The target is a molybdenum cofactor carrier from Actinomycetes.

Target sequence: MRRIHRVVSGGQSGADRAGLDAAVAAGVEYGGWCPAGGWAEDYPCAPGLLADYPGLREAPGSDPSLRTYLNVRDSHATLIIGDQGVRHGNWCSPGTDLTIRTAGALGRPLLRDSGDPAEVERWLSGLGYQLTLNVAGPRESEQPGLYERARVVLGALLGHS

Starting binder sequence: EKESLESIFERFLKNIKKMEEWSKKKAKKNGPNSSKEFIEFLEKFLDLVAFFIFQLILYLLGI

This is the structural model for those sequences.
């Protein structure tokens, strides 16, 4: 019985993408709501992400707040990777701030990754089994190297069964 | 900073316009909407309404 049954994200570069790729590598189901047209910064033209990630579903619009709402709503818990607690100016991406506020308002568990894999494991162990995990964080362009860091975290997390 | 009421309404209208564009593309590509396409349209619309209501609730609660 797996702790994490399914990973969802918006498919954006950085943490979102790492979530999808880590799930595929581990044989874990992936999904999530992406912007209409499958847009990400490295997929500027339709069908965008959907050409490579057909498991994603298009939100009814391209507004980041809409697919953020839907991904938080349609998951049991949200893990934010990359954004380390700064919410002002250039330190916190707008998408990360929105994710935090949405999870709080919807009463969904949320953890901001501290860089300690044991913390993430303890948090998930308190939530149960067969979880749908929403993975969020800044774009790769906002925090270069984030994709690889997130792949390390998620690879360790999803490699246990 | 909290989002204004005008911004919430503008976002809703923008999303509706995008959904209408999606619907027109489907009609041109596949002809008149099938029952499956109608159900998909309805699901998208209901998701937009739910999101709009969610944003209004946050606005009224001062979050």
């Amino acid at each position: 019985m797996r702790r994490i049954h399914r990973v969802v994200s918006g498919g954006q570069s950085g943490a979102d993408r790492a979530g999808l790729d880590a799930a595929v590598a581990a044989g874990v189901e992936y999904g999530g709501w992406c912007p209409a047209g499958g847009w990400a910064e490295d997929y500027p033209c339709a069908p965008g992400l959907l050409a490579d990630y057909p498991g994603l579903r298009e939100a009814p619009g391209s507004d980041p707040s809409l697919r953020t709402y839907l991904n938080v709503r349609d998951s049991h818990a949200t893990l934010i990777i990359g954004d380390q607690g700064v919410r002002h100016g250039n330190w916190c991406s707008p998408g990360t701030d929105l994710t935090i506020r949405t999870a709080g308002a919807l009463g969904r568990p949320l953890l901001r990754d501290s860089g300690d894999p044991a913390e993430v494991e303890r948090w998930l162990s308190g939530l149960g089994y067969q979880l749908t995990l929403n993975v969020a964080g800044p774009r790769e362009s906002e925090q270069p190297g984030l994709y690889e860091r997130a792949r390390v975290v998620l690879g360790a997390l999803l490699g246990h069964s | 900073e909290k989002e204004s009421l005008e911004s919430i309404f503008e976002r809703f209208l923008k999303n509706i316009k995008k959904m209408e564009e999606w619907s027109k593309k489907k009609a041109k590509k596949n002809g008149p909407n099938s029952s499956k396409e109608f159900i998909e349209f309805l699901e998208k619309f209901l998701d937009l309404v739910a999101f709009f209501i969610f944003q209004l609730i946050l606005y009224l609660l001062g979050i």

All structures and binding effects described here are computed and have not been tested experimentally.

The first mutant changes the binder's Leu48, which rests against target Pro60 and Leu66, to His. It is predicted to engage the target far less strongly than the incumbent (the best design so far, here the starting binder). No reliable pose emerges, probably because a polar imidazole suits this nonpolar patch poorly.

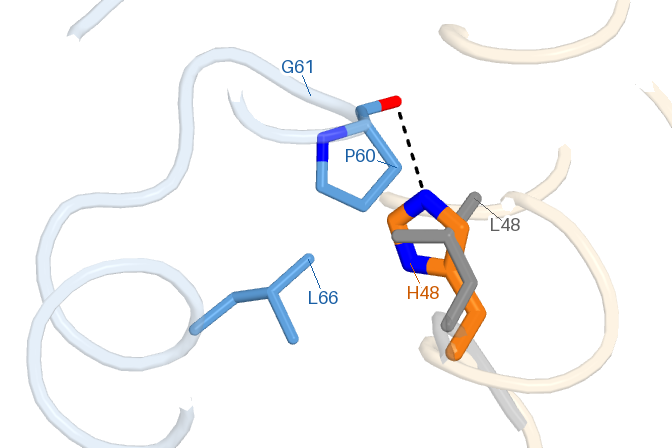
Leu48 to His near target Pro60, Gly61 and Leu66, with the old side chain gray, the new one orange and target residues blue. These views use one predicted model apiece and draw its polar contacts as dashes; the text follows the consensus of the predictions, so the two can differ.

The next mutant combines Asn15 to Pro, Leu48 to Phe and Phe51 to Leu. Asn15 grazes the target's Pro60 loop, Leu48 meets target Pro60 and Leu66, and Phe51 covers target Ser65, Leu66 and Tyr69. On this prediction, the mutations would make binding much weaker. The binder finds no dependable placement; proline may disrupt helix 1, or the exchanged side chains may fit badly.

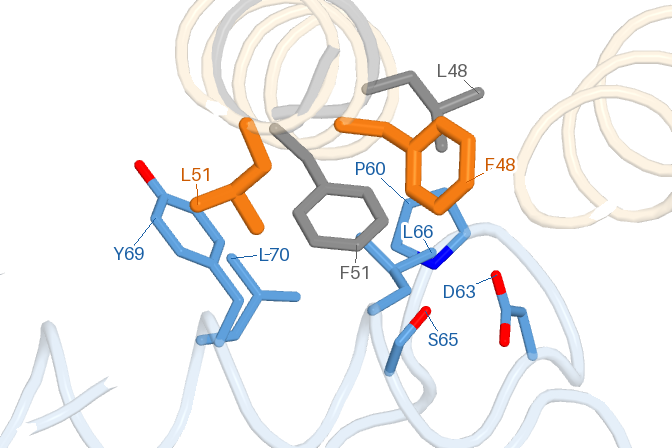
Phe51 to Leu and Leu48 to Phe, overlaid on the incumbent's pose near target Pro60, Leu66 and Tyr69.

Phe51 to Lys, Phe54 to Met and Leu58 to Ser alter helix 2. Beside the Phe51 patch, Phe54 lies against target Tyr69, Thr102, Ala105 and Leu106, while Leu58 brushes target Ala105. The modeled interaction suffers severely. No pose is convincing, plausibly because a hydrophobic face loses both rings and gains a charge.

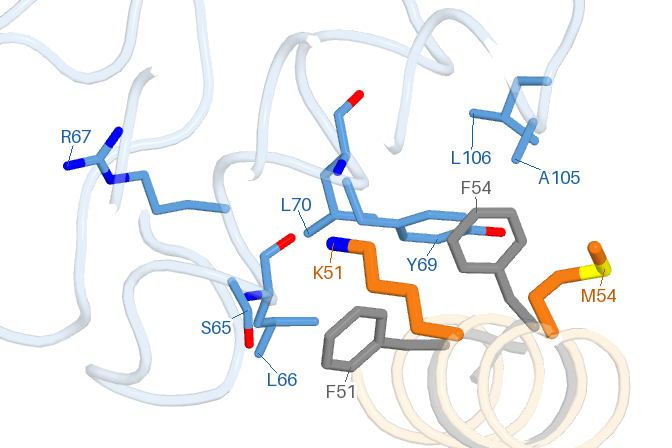
Phe54 to Met and Phe51 to Lys, overlaid on the incumbent's pose near target Leu66, Tyr69 and Leu106.

Arg11 to Val, Asn15 to Asp and Phe51 to Ile come next. Arg11 forms a salt bridge with target Asp63 and a hydrogen bond to target Ser65, near the Asn15 and Phe51 sites. This variant is expected to engage far less strongly than the incumbent. Its placement is uncertain; losing the ring and putting a carboxylate near target Asp63 are both possible causes.

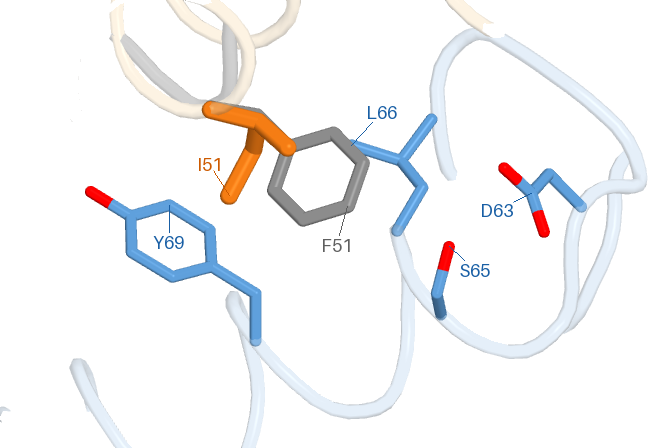
Phe51 to Ile, overlaid on the incumbent's pose near target Ser65, Leu66 and Tyr69.

Glu43 to Arg reverses a charge that pairs with target Arg57. Predicted binding is essentially no different. The new arginine sits near a like charge without evident penalty, suggesting that the salt bridge contributes little.

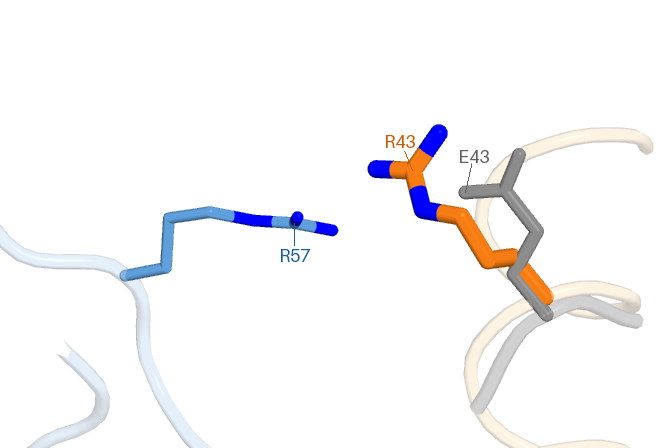
Glu43 to Arg beside target Arg57.

Met19 to Asn replaces a helix 1 residue that only skims target Pro60. The computed interaction benefits, and this mutant becomes the incumbent. Asn19 makes no lasting target contact, so the contacts leave the gain unexplained.

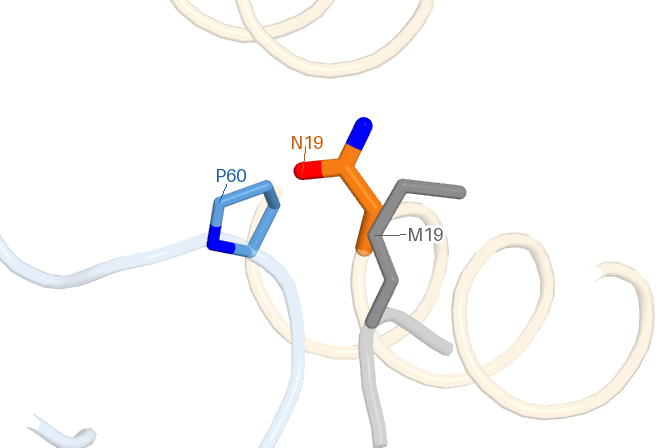
Met19 to Asn near target Pro60.

Glu1 to Lys, Arg11 to Tyr and Lys44 to Trp are introduced together. Glu1 grazes target Arg101, Arg11 pairs with target Asp63, and Lys44 lies on target Pro60 while hydrogen bonding to the target's Glu58 backbone. The variant is predicted to engage far less strongly than the incumbent. It has no trustworthy pose, perhaps because bulky rings cannot reproduce the contacts of flexible, charged side chains.

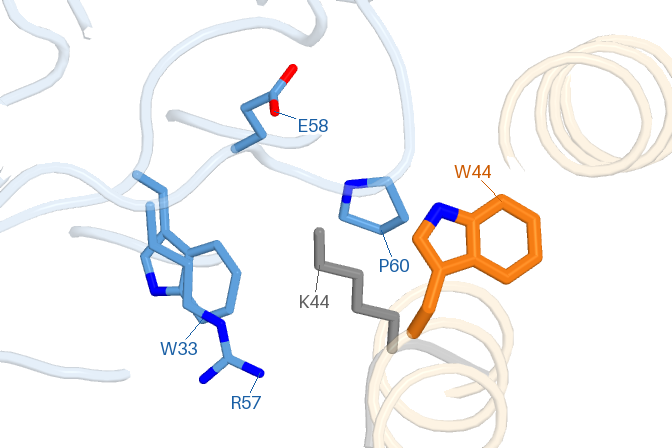
Lys44 to Trp near target Trp33, Arg57, Glu58 and Pro60.

Ala50 to Glu lengthens a side chain that scarcely reaches target Tyr69. On this prediction, binding would be about the same, and the mutation is not kept. Glu50 packs against and hydrogen bonds to target Tyr69 and pairs with target Arg73, while binder Asn19 now meets target Pro60. The cost of desolvating the carboxylate may offset these contacts.

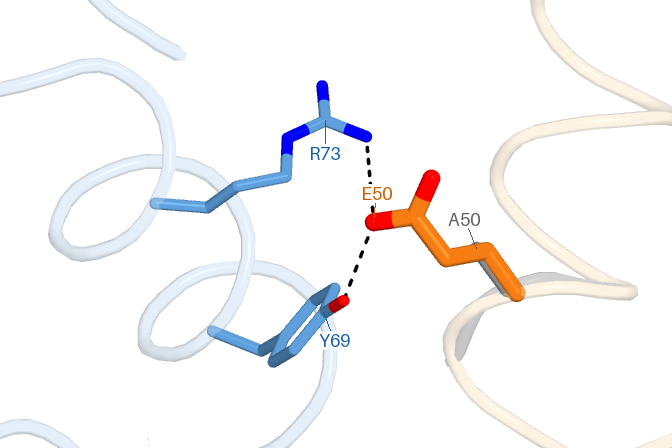
Ala50 to Glu beside target Tyr69 and Arg73.

Ala50 to Glu is then combined with Lys18 to Glu and Lys44 to Arg. Lys18 lightly touches target Ser62, and Lys44 contacts target Glu58 and Pro60. The modeled interaction benefits, and all three mutations are carried forward. Glu18 lies against target Gly61 and Ser62, hydrogen bonding to the serine's backbone and side chain. Arg44 keeps the lysine's contacts and Glu50 again engages target Tyr69 and Arg73, although binder Glu43 loses its salt bridge. Since Glu50 alone was neutral, the gain probably requires at least one of the other mutations.

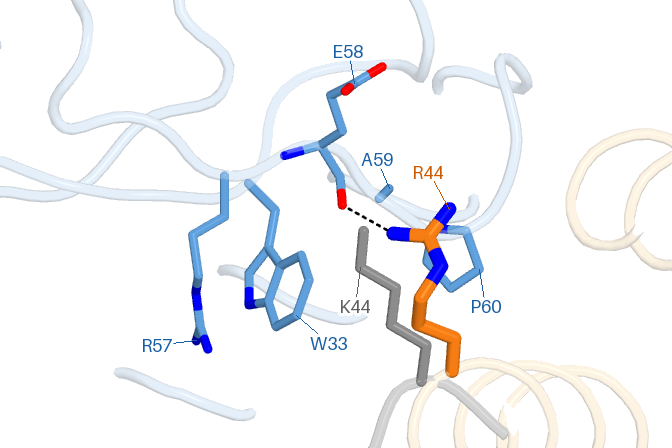
Lys44 to Arg near target Trp33, Glu58 and Pro60.

Glu18 to Gln alters the partner of target Gly61 and Ser62, alongside Asn33 to Gly and Glu37 to Val, both off the interface. This variant is expected to engage about as strongly as the incumbent, which stays. Gln18 preserves the hydrogen bonds to target Ser62, suggesting that a negative charge is unnecessary here.

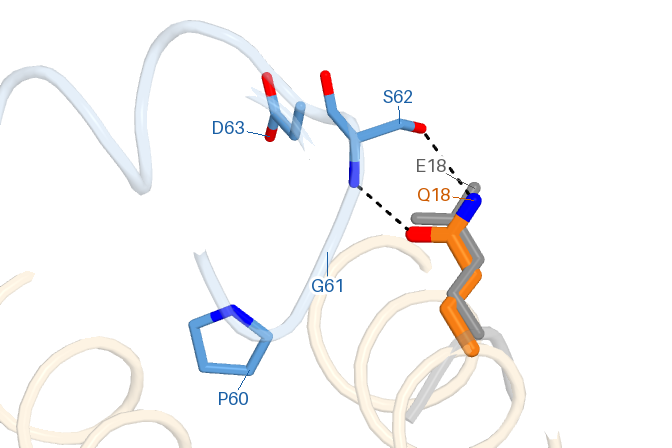
Glu18 to Gln near target Gly61 and Ser62.

Arg11 to Leu removes the charged partner of target Asp63, while Ser23 to Arg and Leu42 to Arg change positions without steady target contact. On this prediction, binding would be stronger, and the mutant becomes the incumbent. Leu11 still leans on target Asp63, and neither new arginine engages the target. The salt bridge appears dispensable, but the contacts do not reveal which mutation helps.

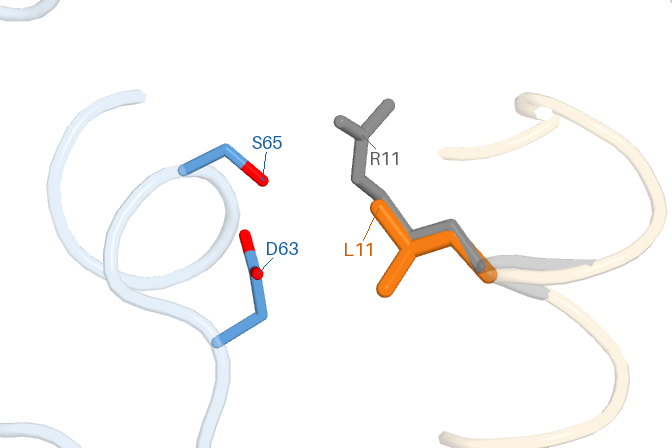
Arg11 to Leu near target Asp63 and Ser65.

Ser7 to Asn, Asn15 to Leu and Leu48 to Val follow. Ser7 is off the interface, Asn15 skims the target's Pro60 loop, and Leu48 contacts target Pro60 and Leu66. The computed interaction is largely unaffected, so the incumbent stands. Val48 retains only target Pro60, Leu15 settles against target Gly61 and Leu66, and binder Asn19 hydrogen bonds to the target's Pro60 backbone. The packing seems redistributed without net gain.

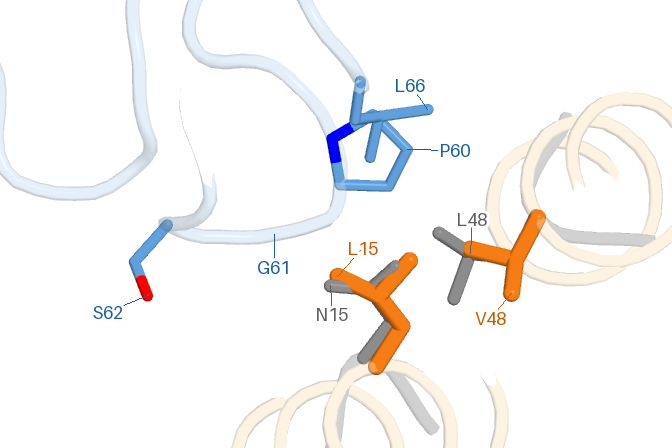
Asn15 to Leu and Leu48 to Val near target Pro60, Gly61 and Leu66.

Leu61 to Ala trims a binder residue with no steady target contact. The variant is predicted to engage about as strongly as the incumbent and is not retained. Ala61 is likewise clear of the target, which probably explains the tolerance.

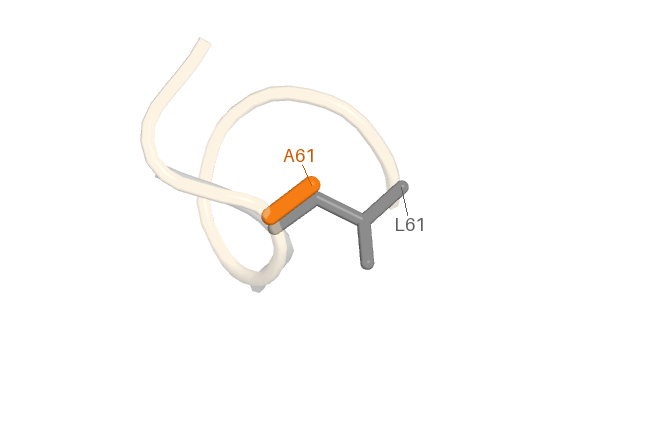
Leu61 to Ala, with no target residue near enough to draw.

Glu50 to Thr, Phe51 to Leu and Phe54 to Val shrink three residues surrounding target Tyr69. On this prediction, binding would be weaker. The pose changes: Thr50 only brushes target Ser65, Leu51 keeps just target Tyr69, and Val54 moves onto the patch Phe51 occupied. The larger side chains may jointly hold the helix in register.

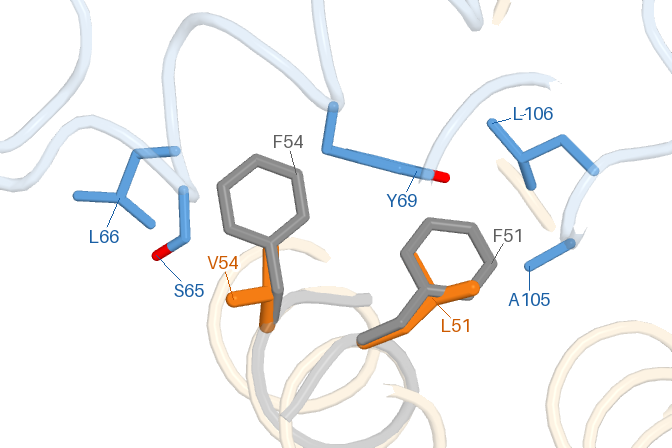
Phe54 to Val and Phe51 to Leu near target Leu66, Tyr69 and Leu106, with the incumbent overlaid on the mutant's pose.

Leu11 to Ile, Glu18 to Asp and Phe51 to Tyr modify the respective partners of target Asp63, Ser62 and the Ser65, Leu66 and Tyr69 patch. The modeled interaction suffers. Yet these contacts persist, and Tyr51 and binder Lys14 add hydrogen bonds to target Ser65 and Ser62, respectively. Burying a hydroxyl may be costly, but the contacts do not explain the loss.

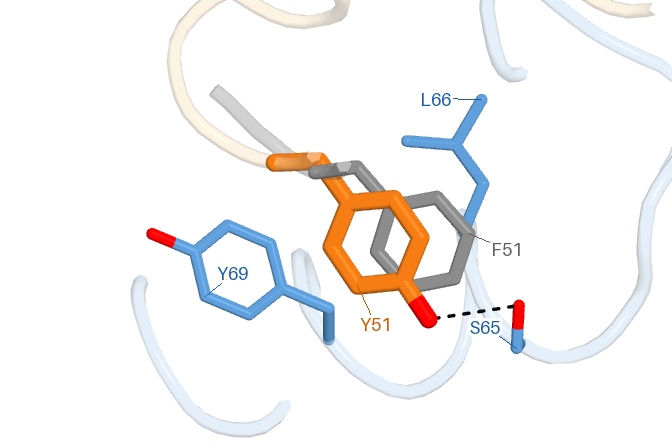
Phe51 to Tyr near target Ser65, Leu66 and Tyr69.

Asp47 to Gln, Glu50 to Ile and Phe54 to Met are made together. Both acids pair with target Arg73, Asp47 also touches target Leu70, and Phe54 spans target Tyr69 to Leu106. The variant is expected to engage less strongly than the incumbent. In an altered pose, Gln47 and Ile50 leave the target and Met54 shifts to target Ser65, Leu66 and Tyr69. Losing the acids, the ring or both probably lets the helix slip.

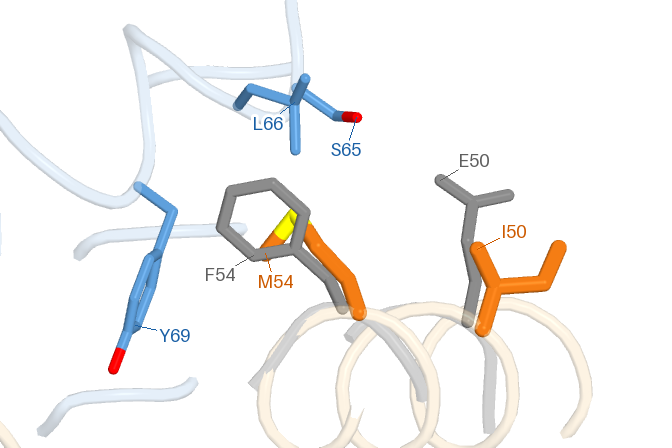
Phe54 to Met and Glu50 to Ile near target Ser65, Leu66 and Tyr69, with the incumbent overlaid on the mutant's pose.

Ser35 to Ile changes a helix 2 position outside the interface. Predicted binding is about the same, and the incumbent remains. Ile35 also makes no steady contact, so its added hydrophobic surface presumably goes unused.

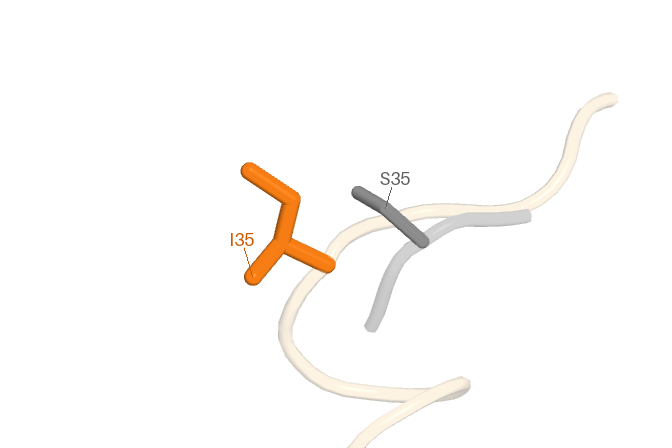
Ser35 to Ile, with no target residue near enough to draw.

Leu48 to Val, now alone, shortens the side chain on target Pro60 and Leu66. The computed interaction is essentially unaffected, and leucine is kept. Val48 touches only target Pro60, suggesting that a smaller aliphatic group suffices.

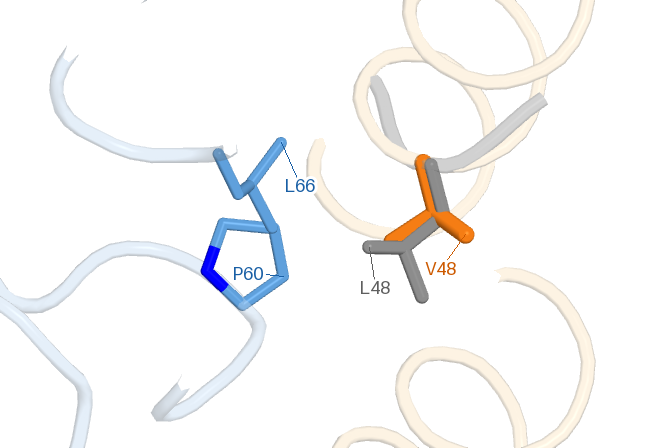
Leu48 to Val near target Pro60 and Leu66.

Asn15 to Val replaces a residue that skims target Pro60, Gly61, Ser62 and Leu66. This variant is predicted to engage less strongly than the incumbent. Val15 makes only glancing contacts, and although binder Glu18 gains target Gly61, binder Leu48 loses target Pro60 and Leu66. Since leucine was tolerated here in combination, valine's branching near the backbone may be what disturbs the packing.

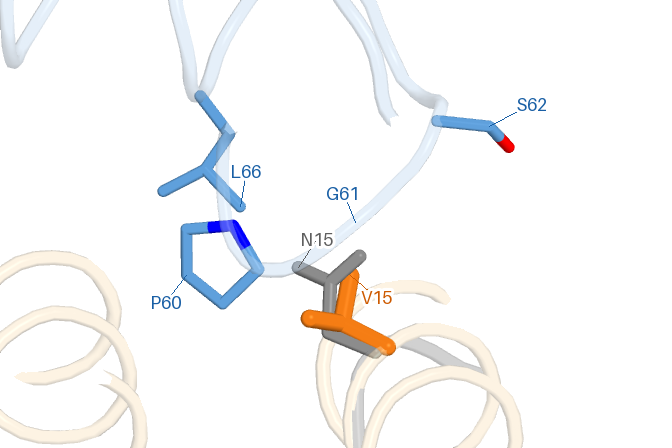
Asn15 to Val near target Pro60, Gly61, Ser62 and Leu66.

The best design carries Arg11 to Leu, Lys18 to Glu, Met19 to Asn, Ser23 to Arg, Leu42 to Arg, Lys44 to Arg and Ala50 to Glu. Its interface is confidently modeled, and its predicted binding is far stronger than that of the starting binder.

Final binder sequence: EKESLESIFELFLKNIKENEEWRKKKAKKNGPNSSKEFIEFRERFLDLVEFFIFQLILYLLGI

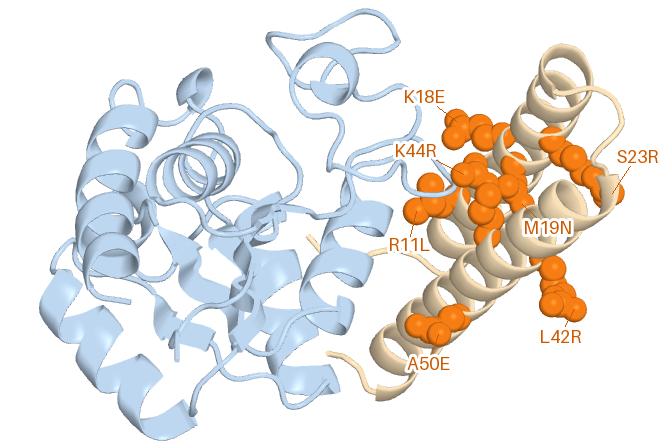
The final complex, with the target pale blue, the binder pale orange and side chains that differ from the start as orange spheres.

The predictions favor a hydrophobic face on binder helix 2: Phe51 over target Ser65, Leu66 and Tyr69, Phe54 between target Tyr69, Thr102, Ala105 and Leu106, and leucine or valine at 48 against target Pro60. Beside it, the best design pairs Asp47 and Glu50 with target Arg73, although Glu50 alone adds little. Along the target's loop, the models favor glutamate or glutamine at binder position 18 to hydrogen bond with target Ser62, accept leucine at 11 against target Asp63, and accommodate arginine or lysine at 44 on target Pro60. Asparagine is preferred to methionine at 19, for unclear reasons. The predictions argue against histidine at 48, valine at 15 and replacing either central phenylalanine, though those rings were only changed alongside other residues. Extra hydrogen bonds or salt bridges do not by themselves ensure stronger predicted binding.